# A nanobody interface with ribonuclease VapC

The target was ribonuclease VapC from Actinomycetota, possibly a single domain of the full protein. Its site combined helices, short stretches of strand and adjoining loops, presenting nonpolar side chains, exposed backbone and several arginines.

Target sequence: MIVVDASAIANMLVYADGRGRKARAIMGRDTEWAAPEHWKAEVFSVLRGLVLGGKLTHDHGAGALSRIPRLGVDHVSLDPLLPRMWQLRSAVSGYHAAYVALAEARDLTLVTADARLARAAARYCRIELAS

Starting nanobody (VHH): QGQLVESGGGLVQPGGSLRLSCADAGDIFSSSIMAWYRQAPGKERELVARIGSPGATLYADFVKGRFTISRDNAKSTLYLQMNSLKPEDTAMYYCARIDLNSYGLIYWGQGTRVTVSA

Predicted structure:
């Protein structure tokens, strides 16, 4: 089982280049995926940013979005993670604290395409960079 | 890729059992994520169970240990053992192949009908 963050999932869904190929290879090596319960909204936000920023067409963004409900990611409640997320508030920003807390609590590797998250989280859990 | 062909559906009484099979004529079965979905009349298609490589499983909450997904890579065949069937399990059951190398696209079979009648 691996924890997959929104950047890794988005790269798997949308990129034909090395970013996408690496995300697909890592996710395909271990297909038991876990994420915090808000993960779909985070992937949506990444796709929205790429479309509005001109990195994806509207049609490609919509196509990627349509695949999210059917990936079969095991979502995890934030409630048991919140105390640890608060302790991490100075080291890990935004929604990323939930992914780090989940990976730490379950002794799982965190897969991310975000190099800043990878560096910030490396002392708390195992990291695999998907970029 | 190749076609997915489901079999083993039918009419069964509550508490009964069925075993669904899905033959994959394609050559990427052993490296693919395989799944069973179902669709009841007037409802959206929903995940029942999925099995990845190296065989990690995920079940929908409504399964509650009643169903078992398995695969035979040598026969390119996916299975769903369904026990303790309930009337609410009545649906069309679809085999699915999730292909990460196609950006997570899902390839569907034609479906097999399961009817659990009181």
């Amino acid at each position: 089982m691996i924890v997959v963050d929104a950047s890794a999932i988005a790269n798997m869904l949308v990129y034909a280049d090395g970013r996408g190929r690496k995300a697909r290879a890592i996710m395909g090596r271990d297909t038991e995926w876990a994420a915090p319960e808000h993960w779909k909204a985070e992937v949506f936000s990444v796709l929205r940013g790429l479309v509005l920023g001109g990195k994806l067409t509207h049609d490609h963004g919509a196509g990627a979005l349509s695949r999210i409900p059917r990936l079969g990611v095991d979502h995890v409640s934030l409630d048991p993670l919140l105390p640890r997320m608060w302790q991490l508030r100075s080291a890990v920003s935004g929604y990323h604290a939930a992914y780090v807390a989940l990976a730490e609590a379950r002794d799982l590797t965190l897969v991310t395409a975000d190099a800043r998250l990878a560096r910030a989280a490396a002392r708390y859990c195992r990291i695999e960079l998907a970029s | 890729q190749g076609q997915l062909v489901e079999s083993g559906g039918g009419l069964v009484q509550p508490g009964g059992s069925l075993r669904l099979s899905c033959a994959d004529a394609g050559d990427i079965f052993s490296s693919s994520i395989m799944a069973w979905y179902r669709q009841a009349p007037g409802k959206e298609r929903e995940l029942v169970a999925r099995i990845g490589s190296p065989g990690a499983t995920l079940y929908a909450d409504f399964v509650k240990g009643r169903f078992t997904i398995s695969r035979d890579n040598a026969k390119s065949t996916l299975y769903l053992q369904m026990n303790s069937l309930k009337p609410e399990d009545t649906a069309m059951y679809y085999c699915a192949r999730i292909d990460l190398n196609s950006y997570g696209l899902i390839y569907w079979g034609q479906g097999t009908r399961v009817t659990v009648s009181a």

All structures and outcomes here came from computational prediction, and none was measured in the lab. Residues are numbered sequentially along each chain, not by an antibody scheme.

At the start, the binder's CDR1 and CDR2 faced target residues Thr31 to Trp33, its CDR3 reached the helices, and its framework residues Tyr37 and Trp108 lay against target Arg70. Each step made one or more swaps in the working design, meaning the best binder so far, and was compared with it.

## CDR2, CDR3 and the target's backbone

Step 1 was p.Arg50Phe/p.Ser53Asn, both in CDR2. Arg50 had hydrogen-bonded to the backbone of target Thr31 and Gly72 and rested against Trp33, while Ser53 had a backbone hydrogen bond to Thr31. The variant was far less likely to bind, by the model, and was dropped. No reliable pose emerged. Phenylalanine cannot donate arginine's hydrogen bonds, a plausible cause, though the swaps were not separated.

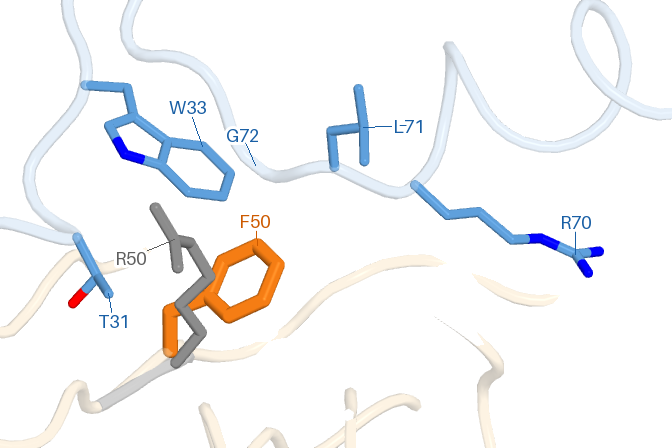
Close-up of p.Arg50Phe laid onto the earlier pose, with the old side chain gray, the new one orange, and target residues including Thr31, Trp33 and Gly72 blue. The close-ups each come from a single predicted structure, whose polar contacts are dashed; the text goes by what most predictions agree on, which may be fewer bonds.

Step 2 made p.Tyr103Thr/p.Ile106Leu in CDR3. Tyr103 had lain against target Leu13, Ala16 and Arg24, with a backbone hydrogen bond to Arg67, and Ile106 had touched target Arg70. The pair was predicted to diminish binding sharply and was not kept. The binder could not be placed with confidence. Threonine may have been too short to replace the ring, although the reshaped side chain at 106 could also have mattered.

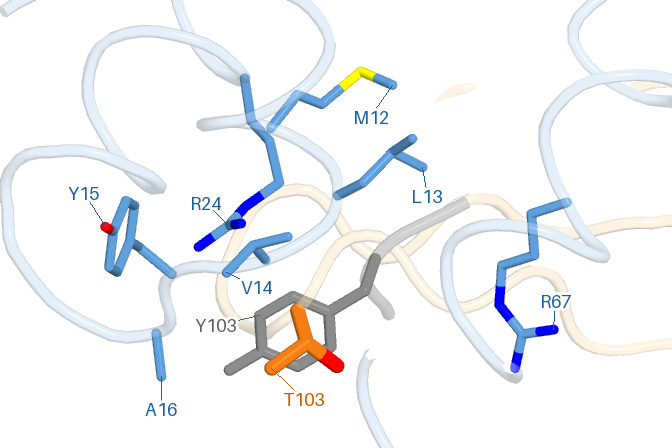
The p.Tyr103Thr swap beside target Leu13, Ala16, Arg24 and Arg67.

Step 3 combined p.Ser53Leu/p.Ile98Glu. Ser53 had its backbone hydrogen bond to target Thr31, and Ile98 in CDR3 only grazed target Arg70. This was computed to be highly unfavorable, so the starting design stayed. There was no dependable pose to inspect. Partly burying a glutamate could have been costly, but a poor fit of leucine at 53 was also possible.

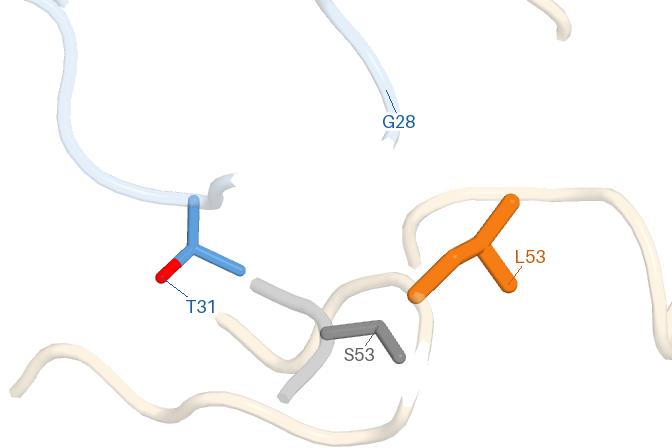
The p.Ser53Leu swap with target Gly28 and Thr31.

## Around target Thr31, Arg67 and Leu71

Step 4 was p.Ser53Ile/p.Leu105Arg, replacing the serine bonded to target Thr31 and a CDR3 leucine that brushed target Arg67. The result was expected to be a much stronger binder and became the working design. Ile53 nestled against Thr31 and added a backbone-to-backbone hydrogen bond with it, while Arg105 lay along Arg67 despite their like charges. Elsewhere, binder Tyr37 lost its hydrogen bond to the backbone of target Arg70, and binder Leu58 lost touch with target Gly72. A beta-branched residue may have steadied CDR2 for backbone pairing, but neither swap could be credited alone.

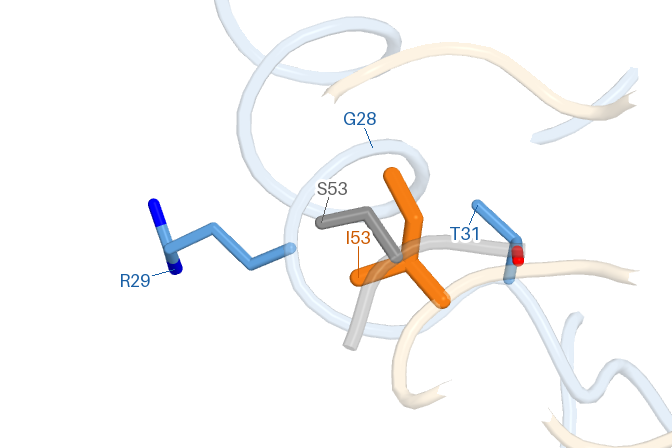
The p.Ser53Ile swap near target Gly28, Arg29 and Thr31.

Step 5 tried p.Ile53Thr/p.Gly104Glu. Ile53 had been paired with target Thr31, and Gly104 in CDR3 had skimmed target Met12, Arg67 and Leu71. The swaps were expected to reduce affinity greatly and were discarded. The model settled on no clear complex. Glutamate may have crowded a space suited to glycine, and threonine offered less nonpolar surface than isoleucine.

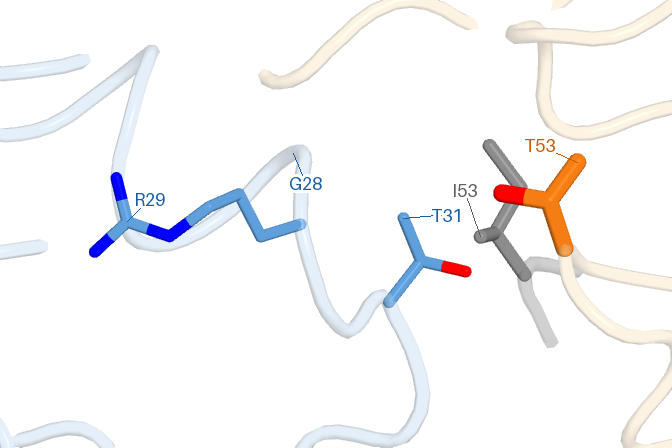
The p.Ile53Thr swap overlaid on the earlier pose, with target Gly28, Arg29 and Thr31.

Step 6 introduced p.Tyr103Gly/p.Arg105Gln. Tyr103 had covered target Leu13, Ala16 and Arg24, and Arg105 had leaned on target Arg67. By the model, this variant was much less likely to bind, and it was set aside. Its placement was uncertain. Glycine removed the ring and probably loosened the loop, though the glutamine's share was unknown.

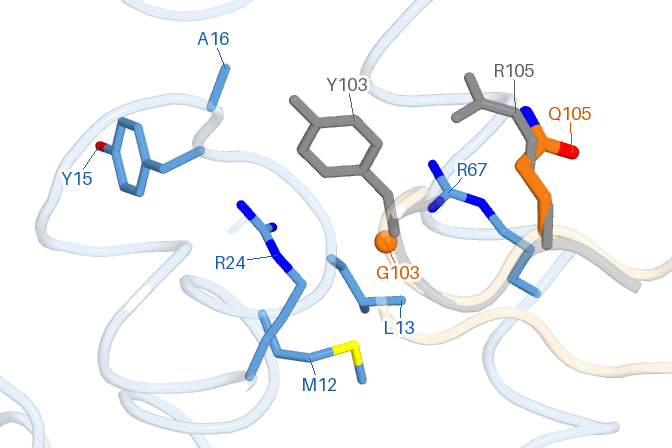
The p.Tyr103Gly/p.Arg105Gln swaps with target Leu13, Ala16, Arg24 and Arg67.

Step 7 made the single swap p.Ile98Leu, where isoleucine had only glancing contact with target Arg70. It was predicted to boost binding and was carried forward. Leu98 settled against target Leu71. Because the two side chains are isomers, shape was the likely reason: moving the branch farther from the backbone apparently let it meet a nonpolar partner.

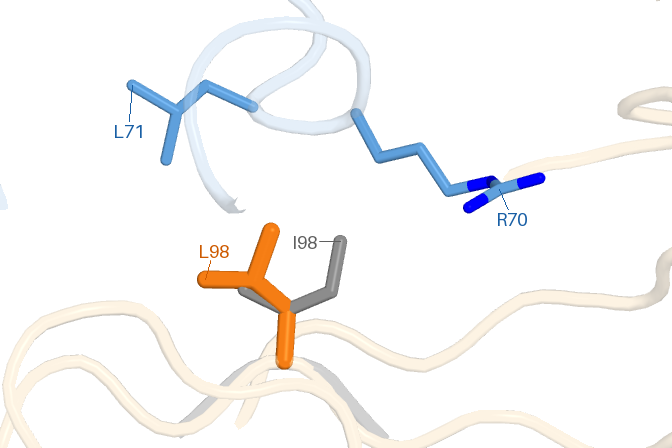
The p.Ile98Leu swap next to target Arg70 and Leu71.

## Target Trp33 and the helical face

Step 8 was p.Arg50Ser. In the working design, Arg50 hydrogen-bonded to the backbone of target Thr31 and Leu71. The swap was computed to be strongly unfavorable and was rejected. No trustworthy pose remained, but this step isolated position 50. Serine was presumably too short to bridge the two target loops as arginine had.

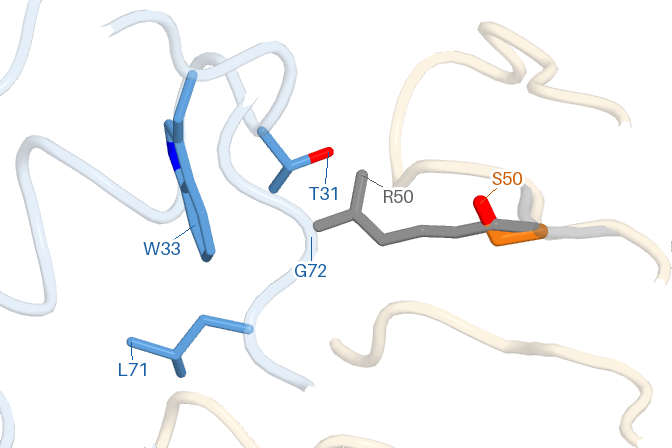
The p.Arg50Ser swap laid onto the earlier pose, with target Thr31, Trp33, Leu71 and Gly72.

Step 9 paired p.Ile33Met/p.Arg105Gln. Binder Ile33 in CDR1 had sat against target Thr31 and Trp33, and Arg105 against target Arg67. The variant was expected to be a weaker binder and was not adopted. Both new residues kept the same partners, while binder Arg50 lost its hydrogen bond to target Leu71 and touched Gly72 instead. That shift might have contributed, but the contacts did not show which swap was responsible.

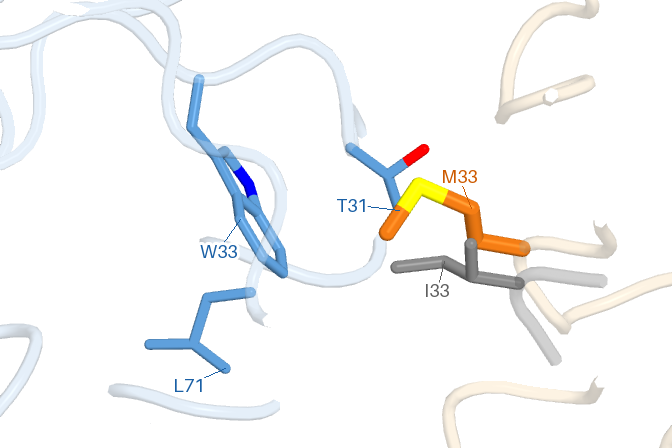
The p.Ile33Met swap with target Thr31, Trp33 and Leu71.

Step 10 made p.Leu100Ile/p.Gly104Glu in CDR3. Leu100 had nestled among target Met12, Arg24, Met27 and Trp33, while Gly104 lightly touched target Met12 and Arg67. The pair was predicted to diminish binding severely and was dropped. With no credible complex, the cause stayed open: isoleucine's earlier branch might have fitted poorly, or glutamate might have lacked room.

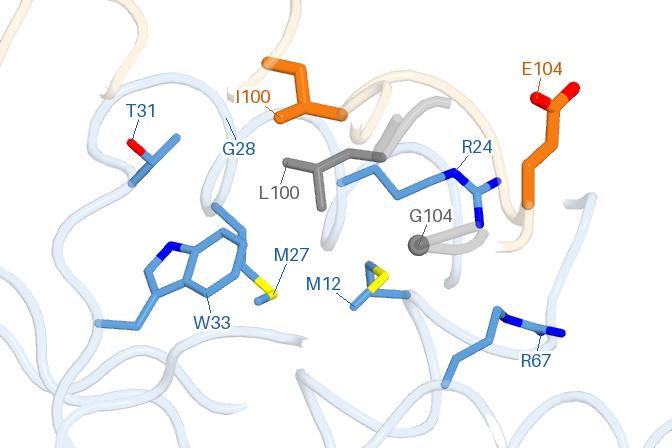
The p.Leu100Ile/p.Gly104Glu swaps overlaid on the earlier pose, with target Met12, Met27, Trp33 and Arg67.

Step 11 tested p.Leu100Phe alone, replacing the leucine in that same cluster around target Met27 and Trp33. It was expected to reduce affinity by a wide margin, and leucine stayed. The model could not position the binder reliably. Since phenylalanine is also hydrophobic, the likely problem was the size and flat shape of its ring.

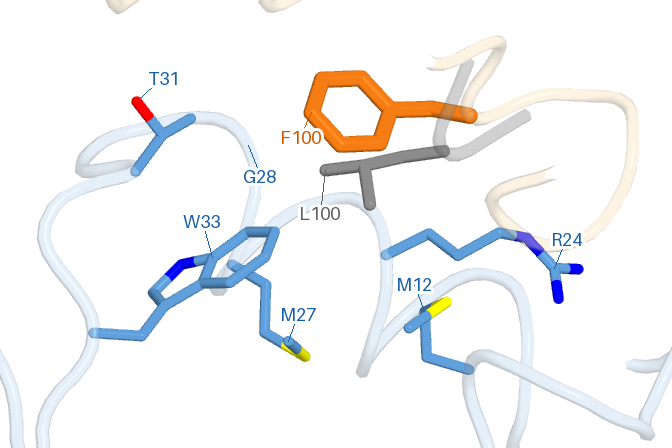
The p.Leu100Phe swap laid onto the earlier pose, among target Met12, Arg24, Met27 and Trp33.

Step 12 was p.Tyr103Arg, at the tyrosine spanning target Leu13, Ala16 and Arg24. This variant was less likely to bind, by the model, and was not kept. Arg103 retained the contacts with Leu13 and Ala16 and the backbone hydrogen bond to target Arg67, but brought a positive charge close to Arg24. Binder Leu100 also lost contact with target Met27. The long side chain seemed to replace the ring only in part, probably at the cost of some repulsion.

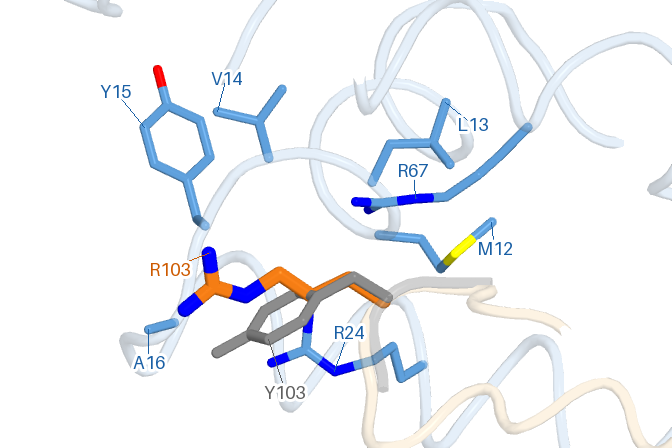
The p.Tyr103Arg swap beside target Leu13, Ala16, Arg24 and Arg67.

## The CDR2 edge and the middle of CDR3

Step 13 combined p.Ile53Val/p.Leu58Lys in CDR2. Ile53 had been paired with target Thr31, whereas Leu58 had no consistent partner. The swaps were expected to enhance affinity, and both entered the working design. Val53 preserved isoleucine's contacts. Lys58 formed a salt bridge with target Asp74 and a hydrogen bond to the backbone of Gly72. These new polar contacts offered a likely explanation, although the lysine was never tested alone.

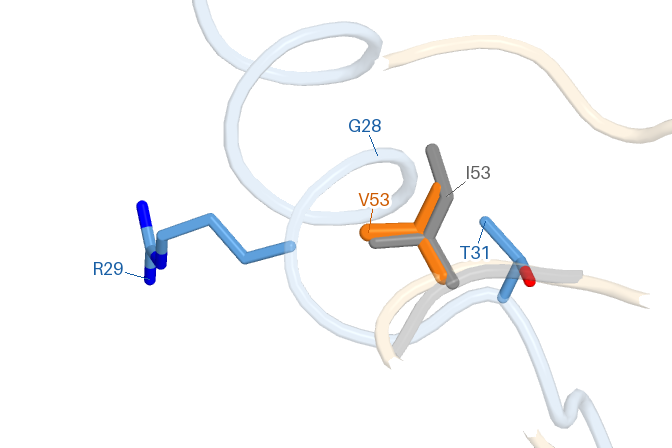
The p.Ile53Val swap near target Gly28, Arg29 and Thr31.

Step 14 tried p.Val53Ile/p.Asn101Arg. Val53 had bonded to and rested on target Thr31, and Asn101 in CDR3 had scarcely reached target Arg24. Predicted binding was essentially unchanged, so the working design stood. Ile53 made the same contacts as valine, and Arg101 remained at the fringe of Arg24. Unless opposing effects cancelled, valine and isoleucine were about equally suitable at 53.

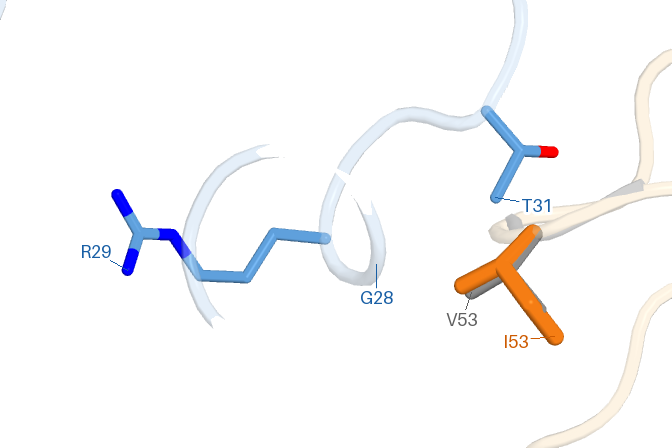
The p.Val53Ile swap with target Gly28, Arg29 and Thr31.

Step 15 made p.Ala56Asn in CDR2, where alanine had sat against target Glu32. The swap was computed to be unfavorable and was discarded. Asn56 gained a hydrogen bond to target Thr31, and binder Arg50 came against target Gly72. However, binder Val53 lost its backbone-to-backbone bond with Thr31, and binder Lys58 lost its bond to Gly72. The larger side chain apparently made its own contact at its neighbours' expense.

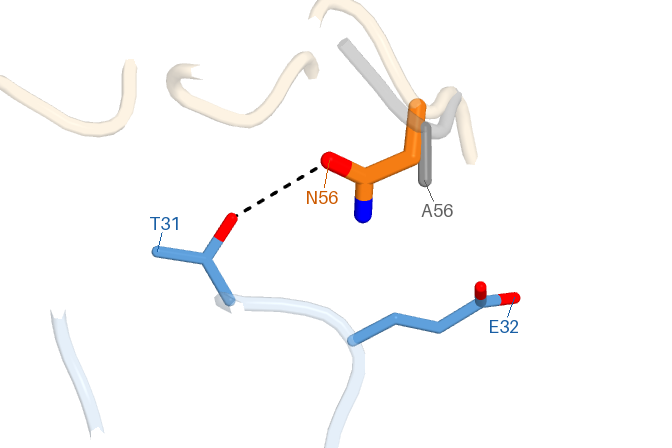
The p.Ala56Asn swap beside target Thr31 and Glu32.

Step 16 was p.Arg50Asn/p.Tyr103Leu. Arg50 had linked the backbone of target Thr31 and Leu71, and Tyr103 had covered target Leu13, Ala16 and Arg24. The variant was expected to be a far weaker binder and was rejected. Asn50 made no lasting contact. Leu103 kept Leu13 and the backbone hydrogen bond to target Arg67, but no longer reached Ala16 or Arg24. Binder Leu100 gained a backbone hydrogen bond to target Arg24 and lost Met27. Shorter reach at either swapped position could have explained the loss.

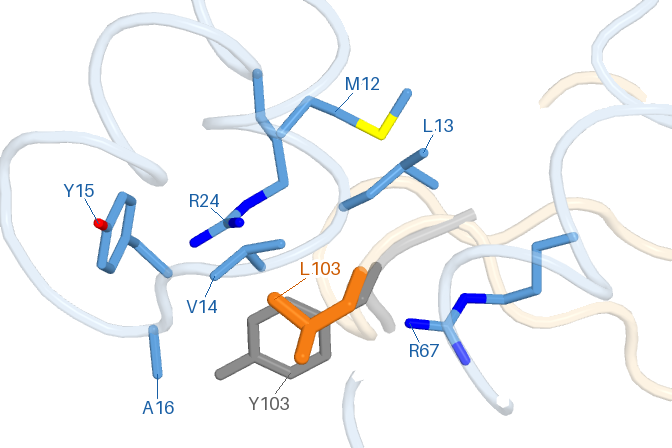
The p.Tyr103Leu swap with target Leu13, Ala16, Arg24 and Arg67.

Step 17 paired p.Val53Ile/p.Gly104Ser. Val53 had held target Thr31, and Gly104 had brushed target Met12, Arg67 and Leu71. The pair was predicted to diminish binding greatly and was not retained. No convincing pose was found. Because isoleucine at 53 had been tolerated in step 14, suspicion fell on the serine. Position 104 may have needed glycine's small size or its unusual backbone angles.

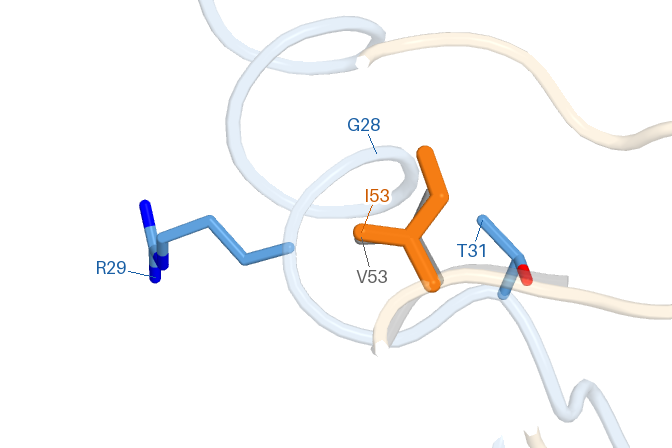
The p.Val53Ile swap overlaid on the earlier pose, with target Gly28, Arg29 and Thr31.

## The whole interface

The best design overall came from step 13 and differed from the start by p.Ser53Val/p.Leu58Lys/p.Ile98Leu/p.Leu105Arg. It was expected to be a much stronger binder than the start, and its interface was predicted with confidence.

Final sequence: QGQLVESGGGLVQPGGSLRLSCADAGDIFSSSIMAWYRQAPGKERELVARIGVPGATKYADFVKGRFTISRDNAKSTLYLQMNSLKPEDTAMYYCARLDLNSYGRIYWGQGTRVTVSA

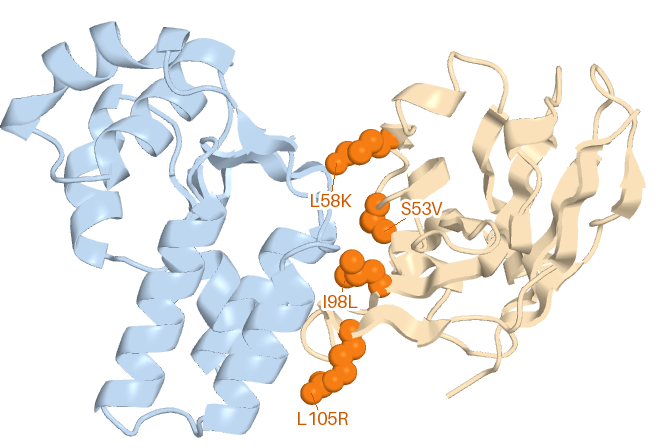
The final complex, with the target pale blue, the binder pale orange and side chains that differ from the start as orange spheres.

## What this target wants from a binder

In CDR2, the predictions favored hydrogen bonds to the target's exposed backbone. Binder Arg50 supplied a long donor bridging target Thr31 and Leu71, and valine or isoleucine at 53 accompanied backbone pairing with Thr31. A small alanine at 56 suited the space by target Glu32, while lysine at 58 reached target Gly72 and Asp74.

In CDR3, they favored closely fitted nonpolar surfaces: leucine at 98 against target Leu71, leucine at 100 among target Met12, Arg24, Met27 and Trp33, and tyrosine at 103 across target Leu13, Ala16 and Arg24. Binder Ile33 covered target Thr31 and Trp33, and binder Tyr37, Ile106 and Trp108 surrounded target Arg70. Arginine at 105 was accommodated beside target Arg67, so like charge alone did not rule out a contact.

The predictions argued against shortening Arg50, or placing asparagine at 56, phenylalanine at 100 or arginine at 103. Every variant that replaced Gly104, put a smaller residue at 103 or added glutamate to CDR3 also fared much worse, although each carried a second swap.